# Mutating a minibinder against bacterial sigma-70

The target is the bacterial RNA polymerase subunit sigma-70.

Target sequence: MISDEELIRRCKDNDRFAQKTLFEKYANKMMAICMRYCKNQEDARDLLQDGYYKIFVNIKSFKGESRIDTWMTRIFINLALNQKRLGRNKYDHFEFDPKFEKAQEEVTPTEDIEPQTVLDALNKLPEIYKVVLNMYAVDNMSHKEIAKQLGISVGSSKSRLSRGRVLLNTLLKR

Starting binder: MSEDDKIIPGLGMTKKEFKELYKLLYKKAIKSFLESGDFGDEPKPKFDPFDAFVSEDLPKLLELLRARRR

Backbone model:
């Protein structure tokens, strides 16, 4: 079994077998990230391709200061955010229905929630809430890191997380 | 010429060549993951990103949804 350190070293030397092996080893994890940041499978697949392109172009700059999958994850997050920032707000909120304006009380999600329903609800959120939920809850970024990445204040990052949590709980009750 | 025809120094190929190699690698990876058991006797890892979401990501989301009550 080839270690990540050996795979990385060989990828830096443009070893095609190592590139294939690194792709295959992390493909499930990286595609799951793409699915959480993209509204549909087609966009997630495009993001996966662009992300791996960036990984192999930039792997010589990876210094081993983090795990390789952490580094790869940040490349995918950066690409997803850049696609959303292209121009002004490229996609408005017309899919977000005002009928979600029912009282936003804190609710405990139940164990009966189907996983696909959670993924679908996440992808129905307005982008400003969806990205903070992903970055904080799943991708292990601090509010300080999120604020820096998004160009917002730490307070705004916390506020977006709080509002996003309420909205996601509301979508999951329906 | 076009950006796609320039050799990328850190990669040793053009952007167009990388995109074609990536498509091949992606297709082979998915095919290998999905065709486990084609001869009936070989368990193979599959390409299953939804299972990765369910097993690794979903518990973190559910914990976040509960954290407000604390």
């Amino acid at each position: 079994m080839i270690s990540d350190e050996e795979l990385i070293r060989r990828c830096k030397d443009n070893d095609r077998f190592a590139q294939k092996t690194l792709f295959e080893k992390y493909a499930n994890k990286m595609m799951a990230i793409c699915m959480r940041y993209c509204k549909n499978q087609e966009d997630a697949r495009d993001l996966l391709q662009d992300g791996y392109y960036k990984i192999f172009v930039n792997i010589k700059s990876f210094k081993g200061e983090s795990r390789i999958d952490t580094w790869m994850t940040r490349i995918f997050i950066n690409l997803a955010l850049n696609q959303k920032r292209l121009g002004r707000n490229k996609y408005d909120h017309f899919e977000f229905d005002p009928k979600f304006e029912k009282a936003q009380e804190e609710v405990t999600p139940t164990e009966d929630i189907e996983p696909q329903t959670v993924l679908d609800a996440l992808n129905k959120l307005p982008e400003i809430y969806k990205v903070v939920l992903n970055m904080y809850a799943v991708d292990n970024m601090s509010h300080k890191e999120i604020a820096k990445q998004l160009g917002i204040s730490v307070g705004s990052s916390k506020s977006r997380l709080s509002r996003g949590r309420v909205l996601l709980n509301t979508l999951l009750k329906r | 010429m076009s950006e796609d025809d320039k050799i990328i120094p850190g990669l040793g190929m053009t952007k167009k060549e990388f995109k074609e190699l990536y498509k091949l690698l992606y297709k082979k990876a998915i095919k290998s993951f999905l065709e486990s058991g084609d001869f009936g006797d070989e368990p193979k890892p599959k390409f299953d990103p939804f299972d990765a979401f369910v097993s690794e990501d979903l518990p973190k989301l559910l914990e976040l949804l509960r954290a407000r009550r604390r």

All structures and outcomes here come from computation, so tighter or weaker binding is a prediction and never a measurement.

## Y22R + L65K

This candidate is predicted to bind far more weakly than the starting design, our first reference. Binder Tyr22, in helix 1, lies against target Phe23 and Gln49, while binder Leu65, in helix 2, touches target Pro109, Arg165, Leu168 and Asn169. The mutant has no reliable pose, but putting positive charges into two packing sites is a plausible cause.

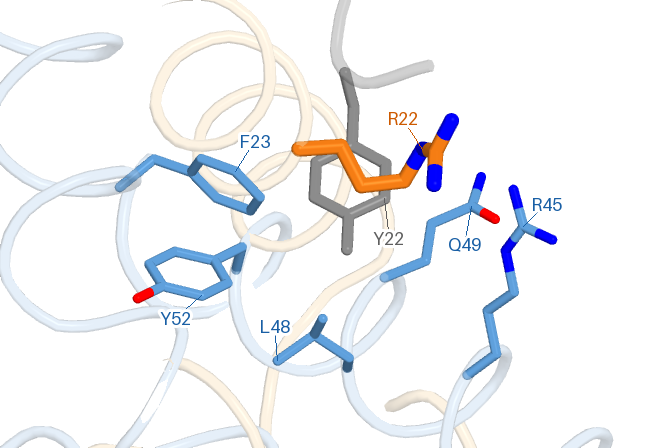
Y22R overlaid on the earlier pose near target Phe23, Gln49 and Tyr52, with the old side chain gray, the new one orange and target residues blue. Throughout, dashed lines are the polar contacts of just the one model drawn; the text counts only contacts that most of the models share.

## F50V + R68L

Predicted binding is weaker with this pair. Binder Phe50, early in helix 2, contacts target Met35, Pro115, Gln116 and Leu119, and binder Arg68, in the tail, forms a salt bridge with target Glu106. Valine has less reach than phenylalanine, and leucine cannot pair with an acid. Either could matter, and the new pose is too uncertain to say which.

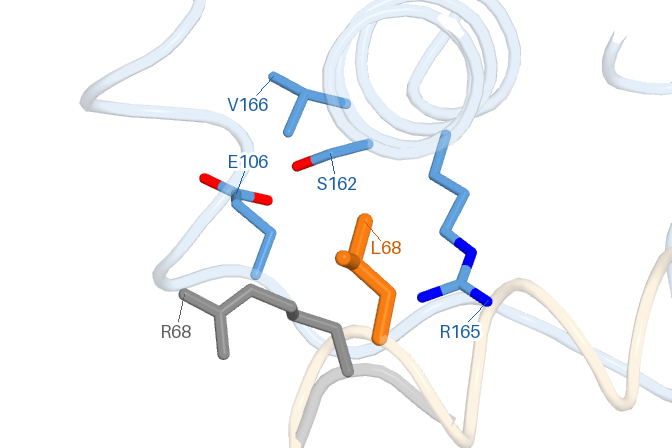
R68L with target Glu106, Ser162, Arg165 and Val166.

## I8L + L64T

The candidate is predicted to bind much more weakly. Binder Ile8, in the opening loop, touches target Tyr53. Binder Leu64, in helix 2, nestles among target Leu133, Ala137, Leu161 and Arg165. There is no trustworthy model of the new contacts, but I suspect the short, polar threonine more than the conservative leucine.

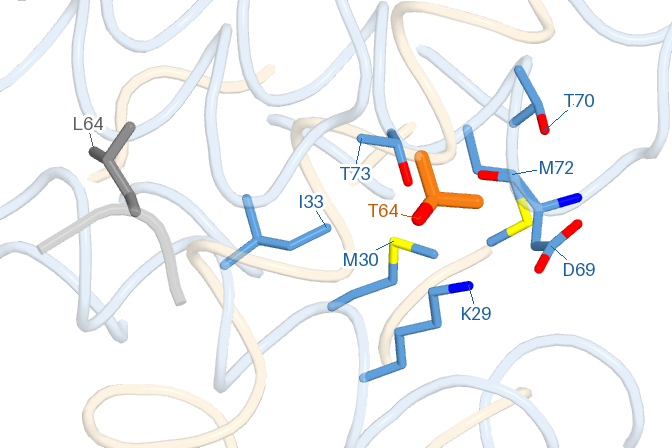
L64T overlaid on the earlier pose, with target residues including Lys29, Met30, Ile33 and Met72.

## D48E + R69K

Predicted binding is essentially unchanged, so the reference stays. Binder Asp48, in the loop before helix 2, hydrogen-bonds to target Asn28 through the backbone, and Glu48 does the same. At tail position 69, neither arginine nor lysine holds a lasting contact. Both mutations preserve charge, which fits the result.

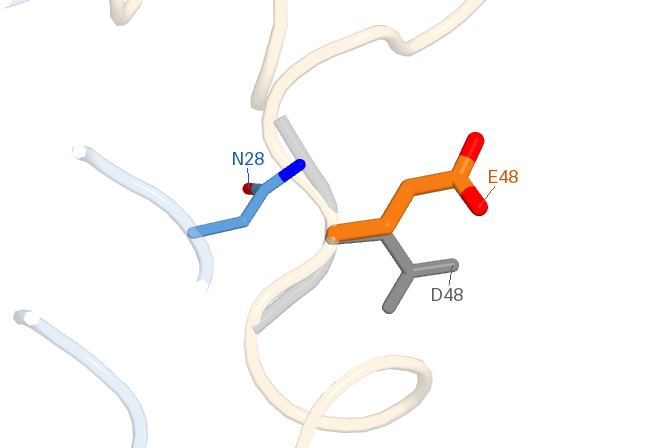
D48E beside target Asn28.

## L25P + E56R

Together these are predicted to bind more weakly. Binder Leu25 rests on target Lys20 from within helix 1, where proline would remove a backbone hydrogen bond and could bend the helix. Binder Glu56, in helix 2, only grazes target Lys29, though arginine there might be repelled. Without a dependable pose, both explanations remain guesses.

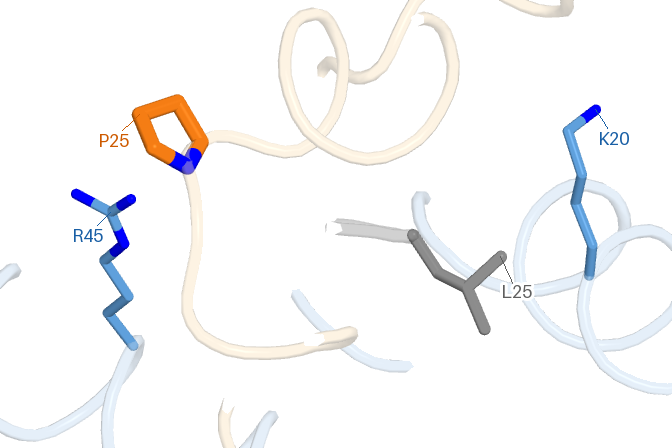
L25P overlaid on the earlier pose, with target Lys20 and Arg45.

## L64N + R66K

Here the prediction is far weaker binding. Binder Arg66, in helix 2, only brushes target Pro109, and lysine keeps its charge. Asparagine, however, puts a polar amide where binder Leu64 meets target Leu133, Ala137 and Leu161. The pose is unresolved, but this second polar replacement adds to the suspicion that position 64 needs a hydrophobic side chain.

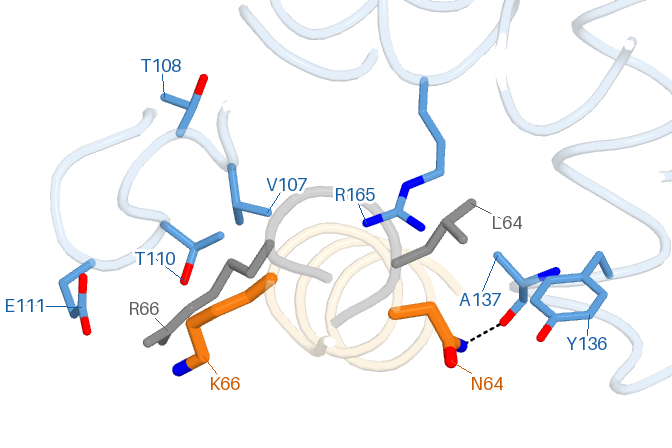
L64N + R66K with target residues including Thr108, Glu111, Ala137 and Arg165.

## L21F + R68N

This candidate is predicted to bind far more tightly and becomes the reference. Binder Leu21, in helix 1, hardly reaches target Arg16 and Gln19, whereas Phe21 settles against both. Binder Asn68 gives up the salt bridge to target Glu106 and just skims target Arg165.

Elsewhere, binder Lys60 loses its hydrogen bond to the backbone of target Val138, and binder Lys28 comes near the like-charged target Lys20. The ring's extra packing may outweigh these apparent costs, although the two mutations are not tested separately.

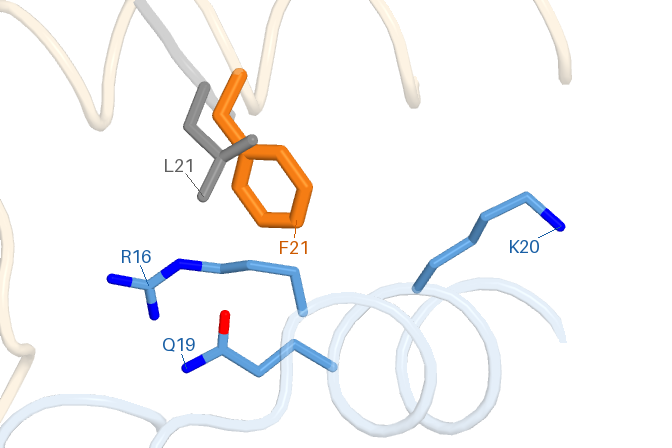
L21F with target Arg16, Gln19 and Lys20.

## L58G + R70Y

Against the new reference, predicted binding is much weaker, and the binder adopts a different pose. Binder Leu58, in helix 2, covers target Pro115 and Val118, while Gly58 keeps no stable contact. The binder's last residue has none as either arginine or tyrosine. Glycine is the likelier cause, since it removes a hydrophobic side chain and tends to loosen helices.

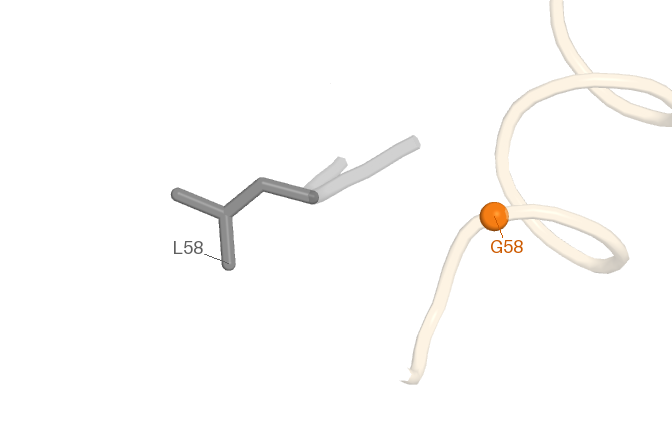
L58G with the old binder overlaid on the new pose, where no target residue is near enough to draw.

## F18Y + A67G

The candidate is predicted to bind about as tightly as the reference and is not kept. Binder Phe18, in helix 1, contacts target Tyr52, Tyr53 and Phe56. Tyr18 retains the last two and hydrogen-bonds to the backbone of target Gln49 and Tyr53. Glycine at 67, ending helix 2, loses alanine's backbone hydrogen bond to target Arg165. Binder Tyr22 also leaves target Tyr52, and binder Leu64 leaves target Leu133, so gains and losses may cancel.

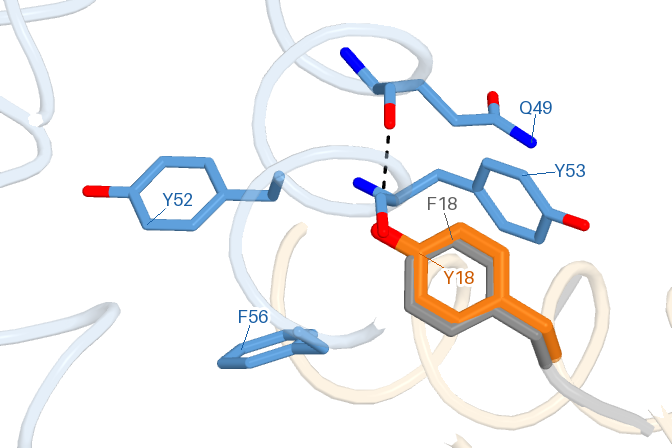
F18Y among target Gln49, Tyr52, Tyr53 and Phe56.

## F47Y + R69E

Weaker binding is predicted for this one. Binder Phe47, in the connecting loop, lies on target Ala27 and Met31, and Tyr47 trades that packing for a backbone hydrogen bond to target Asn28. Binder position 69 stays marginal, grazing target Thr108 instead of Ser162 and Arg165. Binder Lys60 regains its bond to target Val138, but binder Phe50 loses target Met35. The added hydroxyl may suit this nonpolar patch poorly.

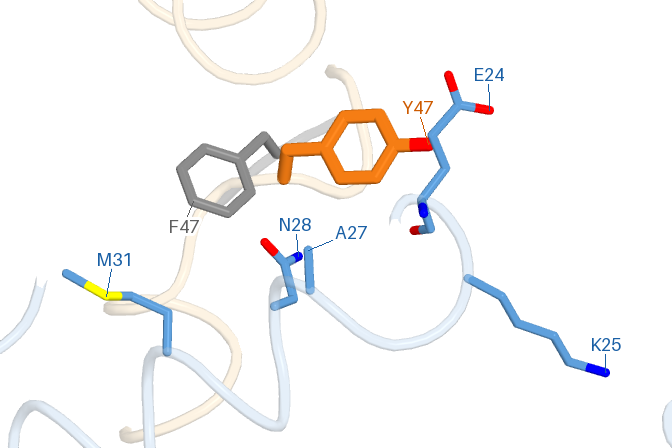
F47Y near target Ala27, Asn28 and Met31.

## G12K + F21L

This pair is predicted to bind far more weakly. Binder Gly12, in the opening loop, has a backbone hydrogen bond to target Arg16, and binder Phe21 lies against target Arg16 and Gln19. Neither replacement holds a steady contact. Binder Leu11 also loses target Tyr53 and Val57, and binder Met13 loses target Arg16, despite gains farther along the chain. The result fits a useful ring at 21, but lysine could equally be distorting the loop or repelling the arginine.

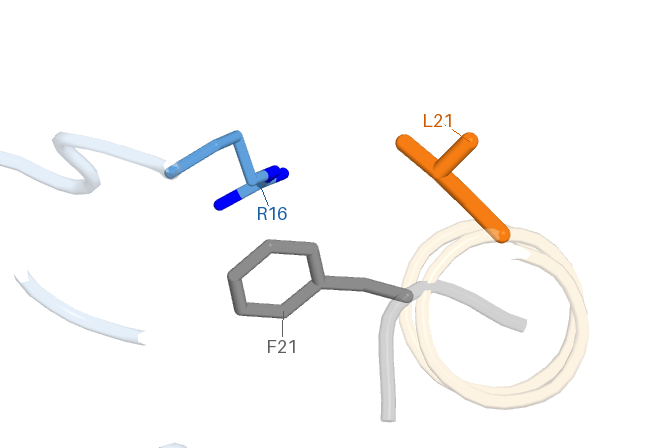
F21L near target Arg16, with the old binder overlaid on the new pose.

## Y22F + D51N

The candidate is predicted to bind more tightly and takes over as the reference. Binder Phe22 touches the same target residues as Tyr22 in the previous reference: Phe23, Leu48, Gln49 and Tyr52. Binder position 51, in helix 2, has no persistent contact before or after. Binder Phe50 picks up target Leu119, while binder Leu64 loses target Leu133. These contacts do not really explain the gain, which might come from shedding a partly buried hydroxyl or a negative charge.

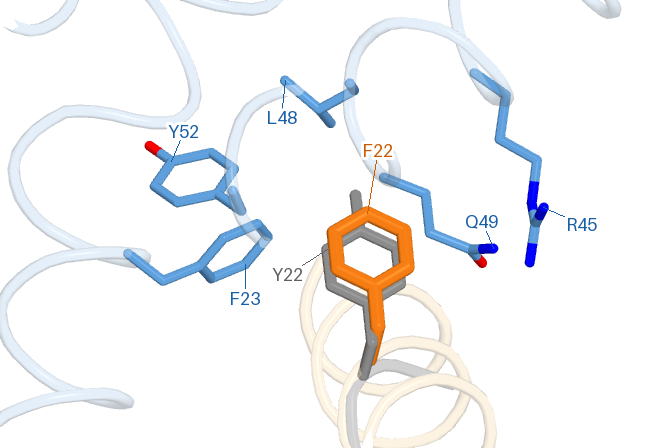
Y22F with target Phe23, Leu48, Gln49 and Tyr52.

## V54M + R69V

Predicted binding hardly moves, and neither mutation is carried forward. Binder position 54, in helix 2, contacts target Pro115 as either valine or methionine. Binder Val69 drops arginine's faint contact with target Thr108, and binder Leu64 gains target Tyr136. The longer side chain at 54 seems tolerated but finds no new partner.

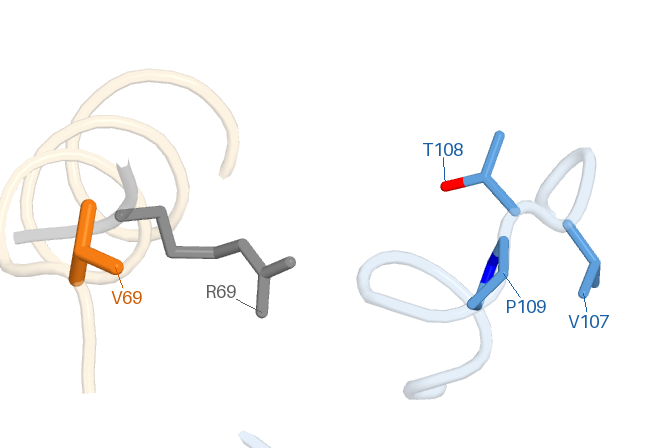
R69V near target Val107, Thr108 and Pro109.

## F50R + L58M

This candidate is predicted to bind much more weakly. Binder Met58 preserves leucine's contacts with target Pro115 and Val118, but binder Arg50 holds none of phenylalanine's with target Met35, Pro115, Gln116 and Leu119. Neighbors rearrange too: binder Ala52 and Phe53 find new contacts, while binder Pro49 loses target Met31 and binder Lys46 its bond to target Asn28. A charge on this largely hydrophobic surface is the probable problem.

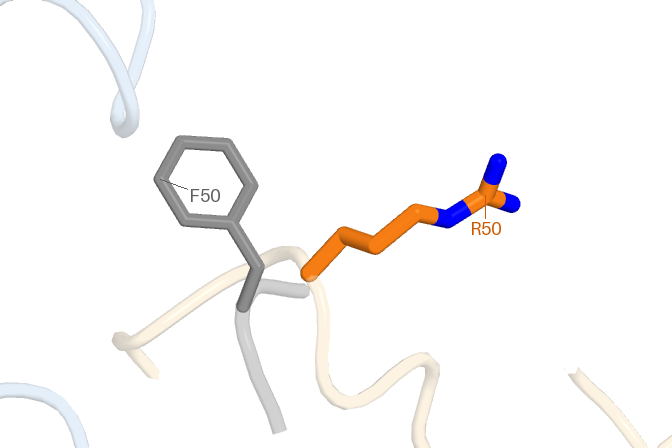
F50R with the old binder overlaid on the new pose and no target residue within drawing range.

## G10S + N68P

The prediction is roughly level with the reference, which stays. Binder Gly10, in the opening loop, only skims the target, whereas Ser10 makes backbone-mediated hydrogen bonds with target Asn14, Val57 and Lys60. Binder Leu11 also bonds to target Asn14, but binder Phe50 loses target Leu119. Binder Pro68 remains peripheral, like asparagine. The extra bonds may add little because exposed polar groups already bond well to water.

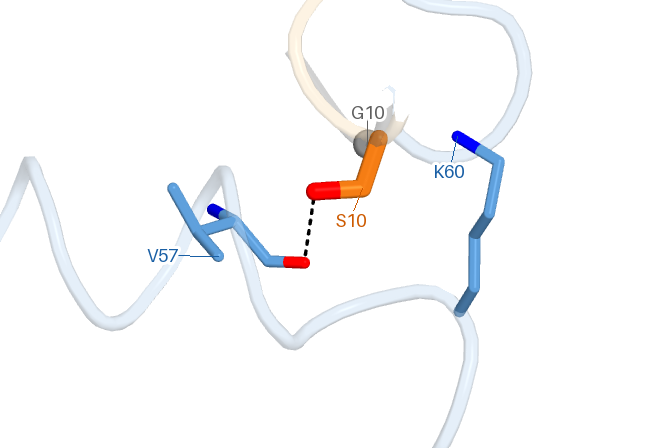
G10S beside target Val57 and Lys60.

## D48E + L64Q

Predicted binding is far weaker. Binder Glu48 now only brushes target Asn28, losing the backbone hydrogen bond. Binder Gln64 keeps target Ala137, but loses leucine's packing with target Leu161 and Arg165, making a backbone hydrogen bond to the latter instead. D48E was tolerated in an earlier background, so suspicion again falls on a polar residue at 64.

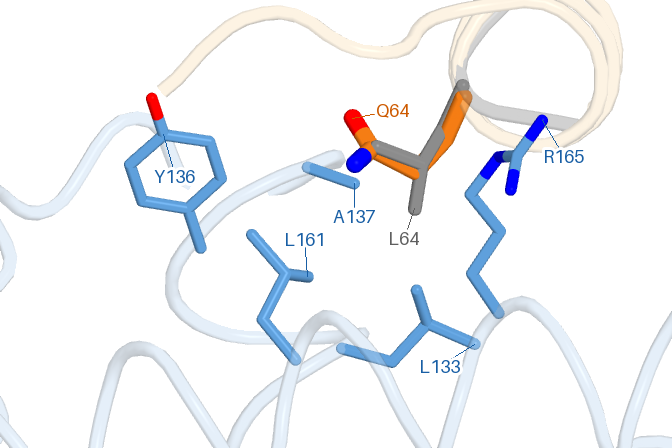
L64Q with target Leu133, Tyr136, Ala137, Leu161 and Arg165.

## I8F + F22L

The candidate is predicted to bind far more weakly. Binder Phe8 sits more fully on target Tyr53 than isoleucine does, but binder Leu22 keeps only target Gln49 and Tyr52, losing Phe23 and Leu48. New interactions, from binder Gly10 to target Asn14 and binder Lys19 to target Asp50, do not compensate. Leucine may be too small to span the site, though a cost from Phe8 cannot be excluded.

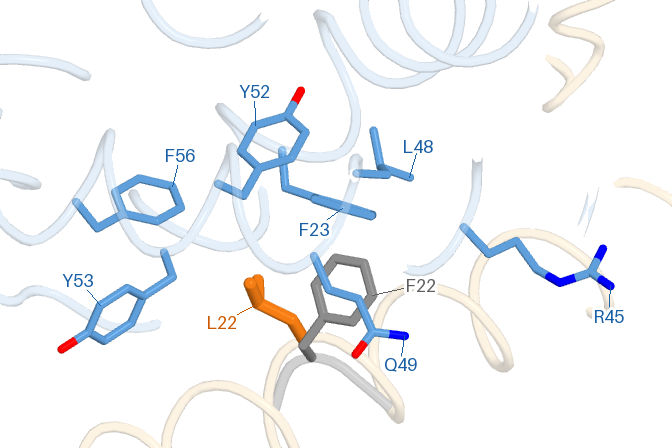
F22L with target residues including Phe23, Leu48, Gln49 and Tyr52.

## What the predictions favor

The best design carries L21F + R68N + Y22F + D51N. It is predicted to bind far more tightly than the start, with a confidently modelled interface.

Final binder: MSEDDKIIPGLGMTKKEFKEFFKLLYKKAIKSFLESGDFGDEPKPKFDPFNAFVSEDLPKLLELLRANRR

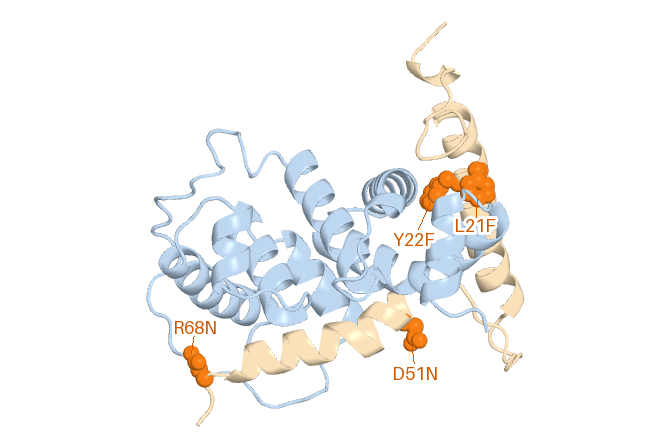
The final complex, with the target pale blue, the binder pale orange and side chains that differ from the start as orange spheres.

Since mutations come in pairs, preferences at single positions are inferences. On binder helix 1, the predictions favor aromatic rings: phenylalanine or tyrosine at 18 against target Tyr53 and Phe56, phenylalanine at 21 by target Gln19, and phenylalanine at 22 across target Phe23, Leu48 and Tyr52. In the connecting loop, they favor Phe47 on target Ala27 and Met31, with backbone hydrogen bonds to target Asn28 on either side.

On helix 2, they favor hydrophobic bulk: Phe50 on target Met35, Pro115 and Leu119, Leu58 on target Pro115 and Val118, and Leu64 against target Ala137 and Leu161. Binder Phe53 and the salt bridge from binder Asp57 to target Arg36 also sit in this interface, but are untested.

Binder positions 10, 54 and 69 look more forgiving, and the tail's salt bridge at 68 appears dispensable. The predictions argue against polar residues at 64, positive charge at 22, 50 or 65, smaller replacements for the key rings, and proline or glycine in the middle of a helix. Above all, they favor keeping nonpolar packing over trading it for a hydrogen bond.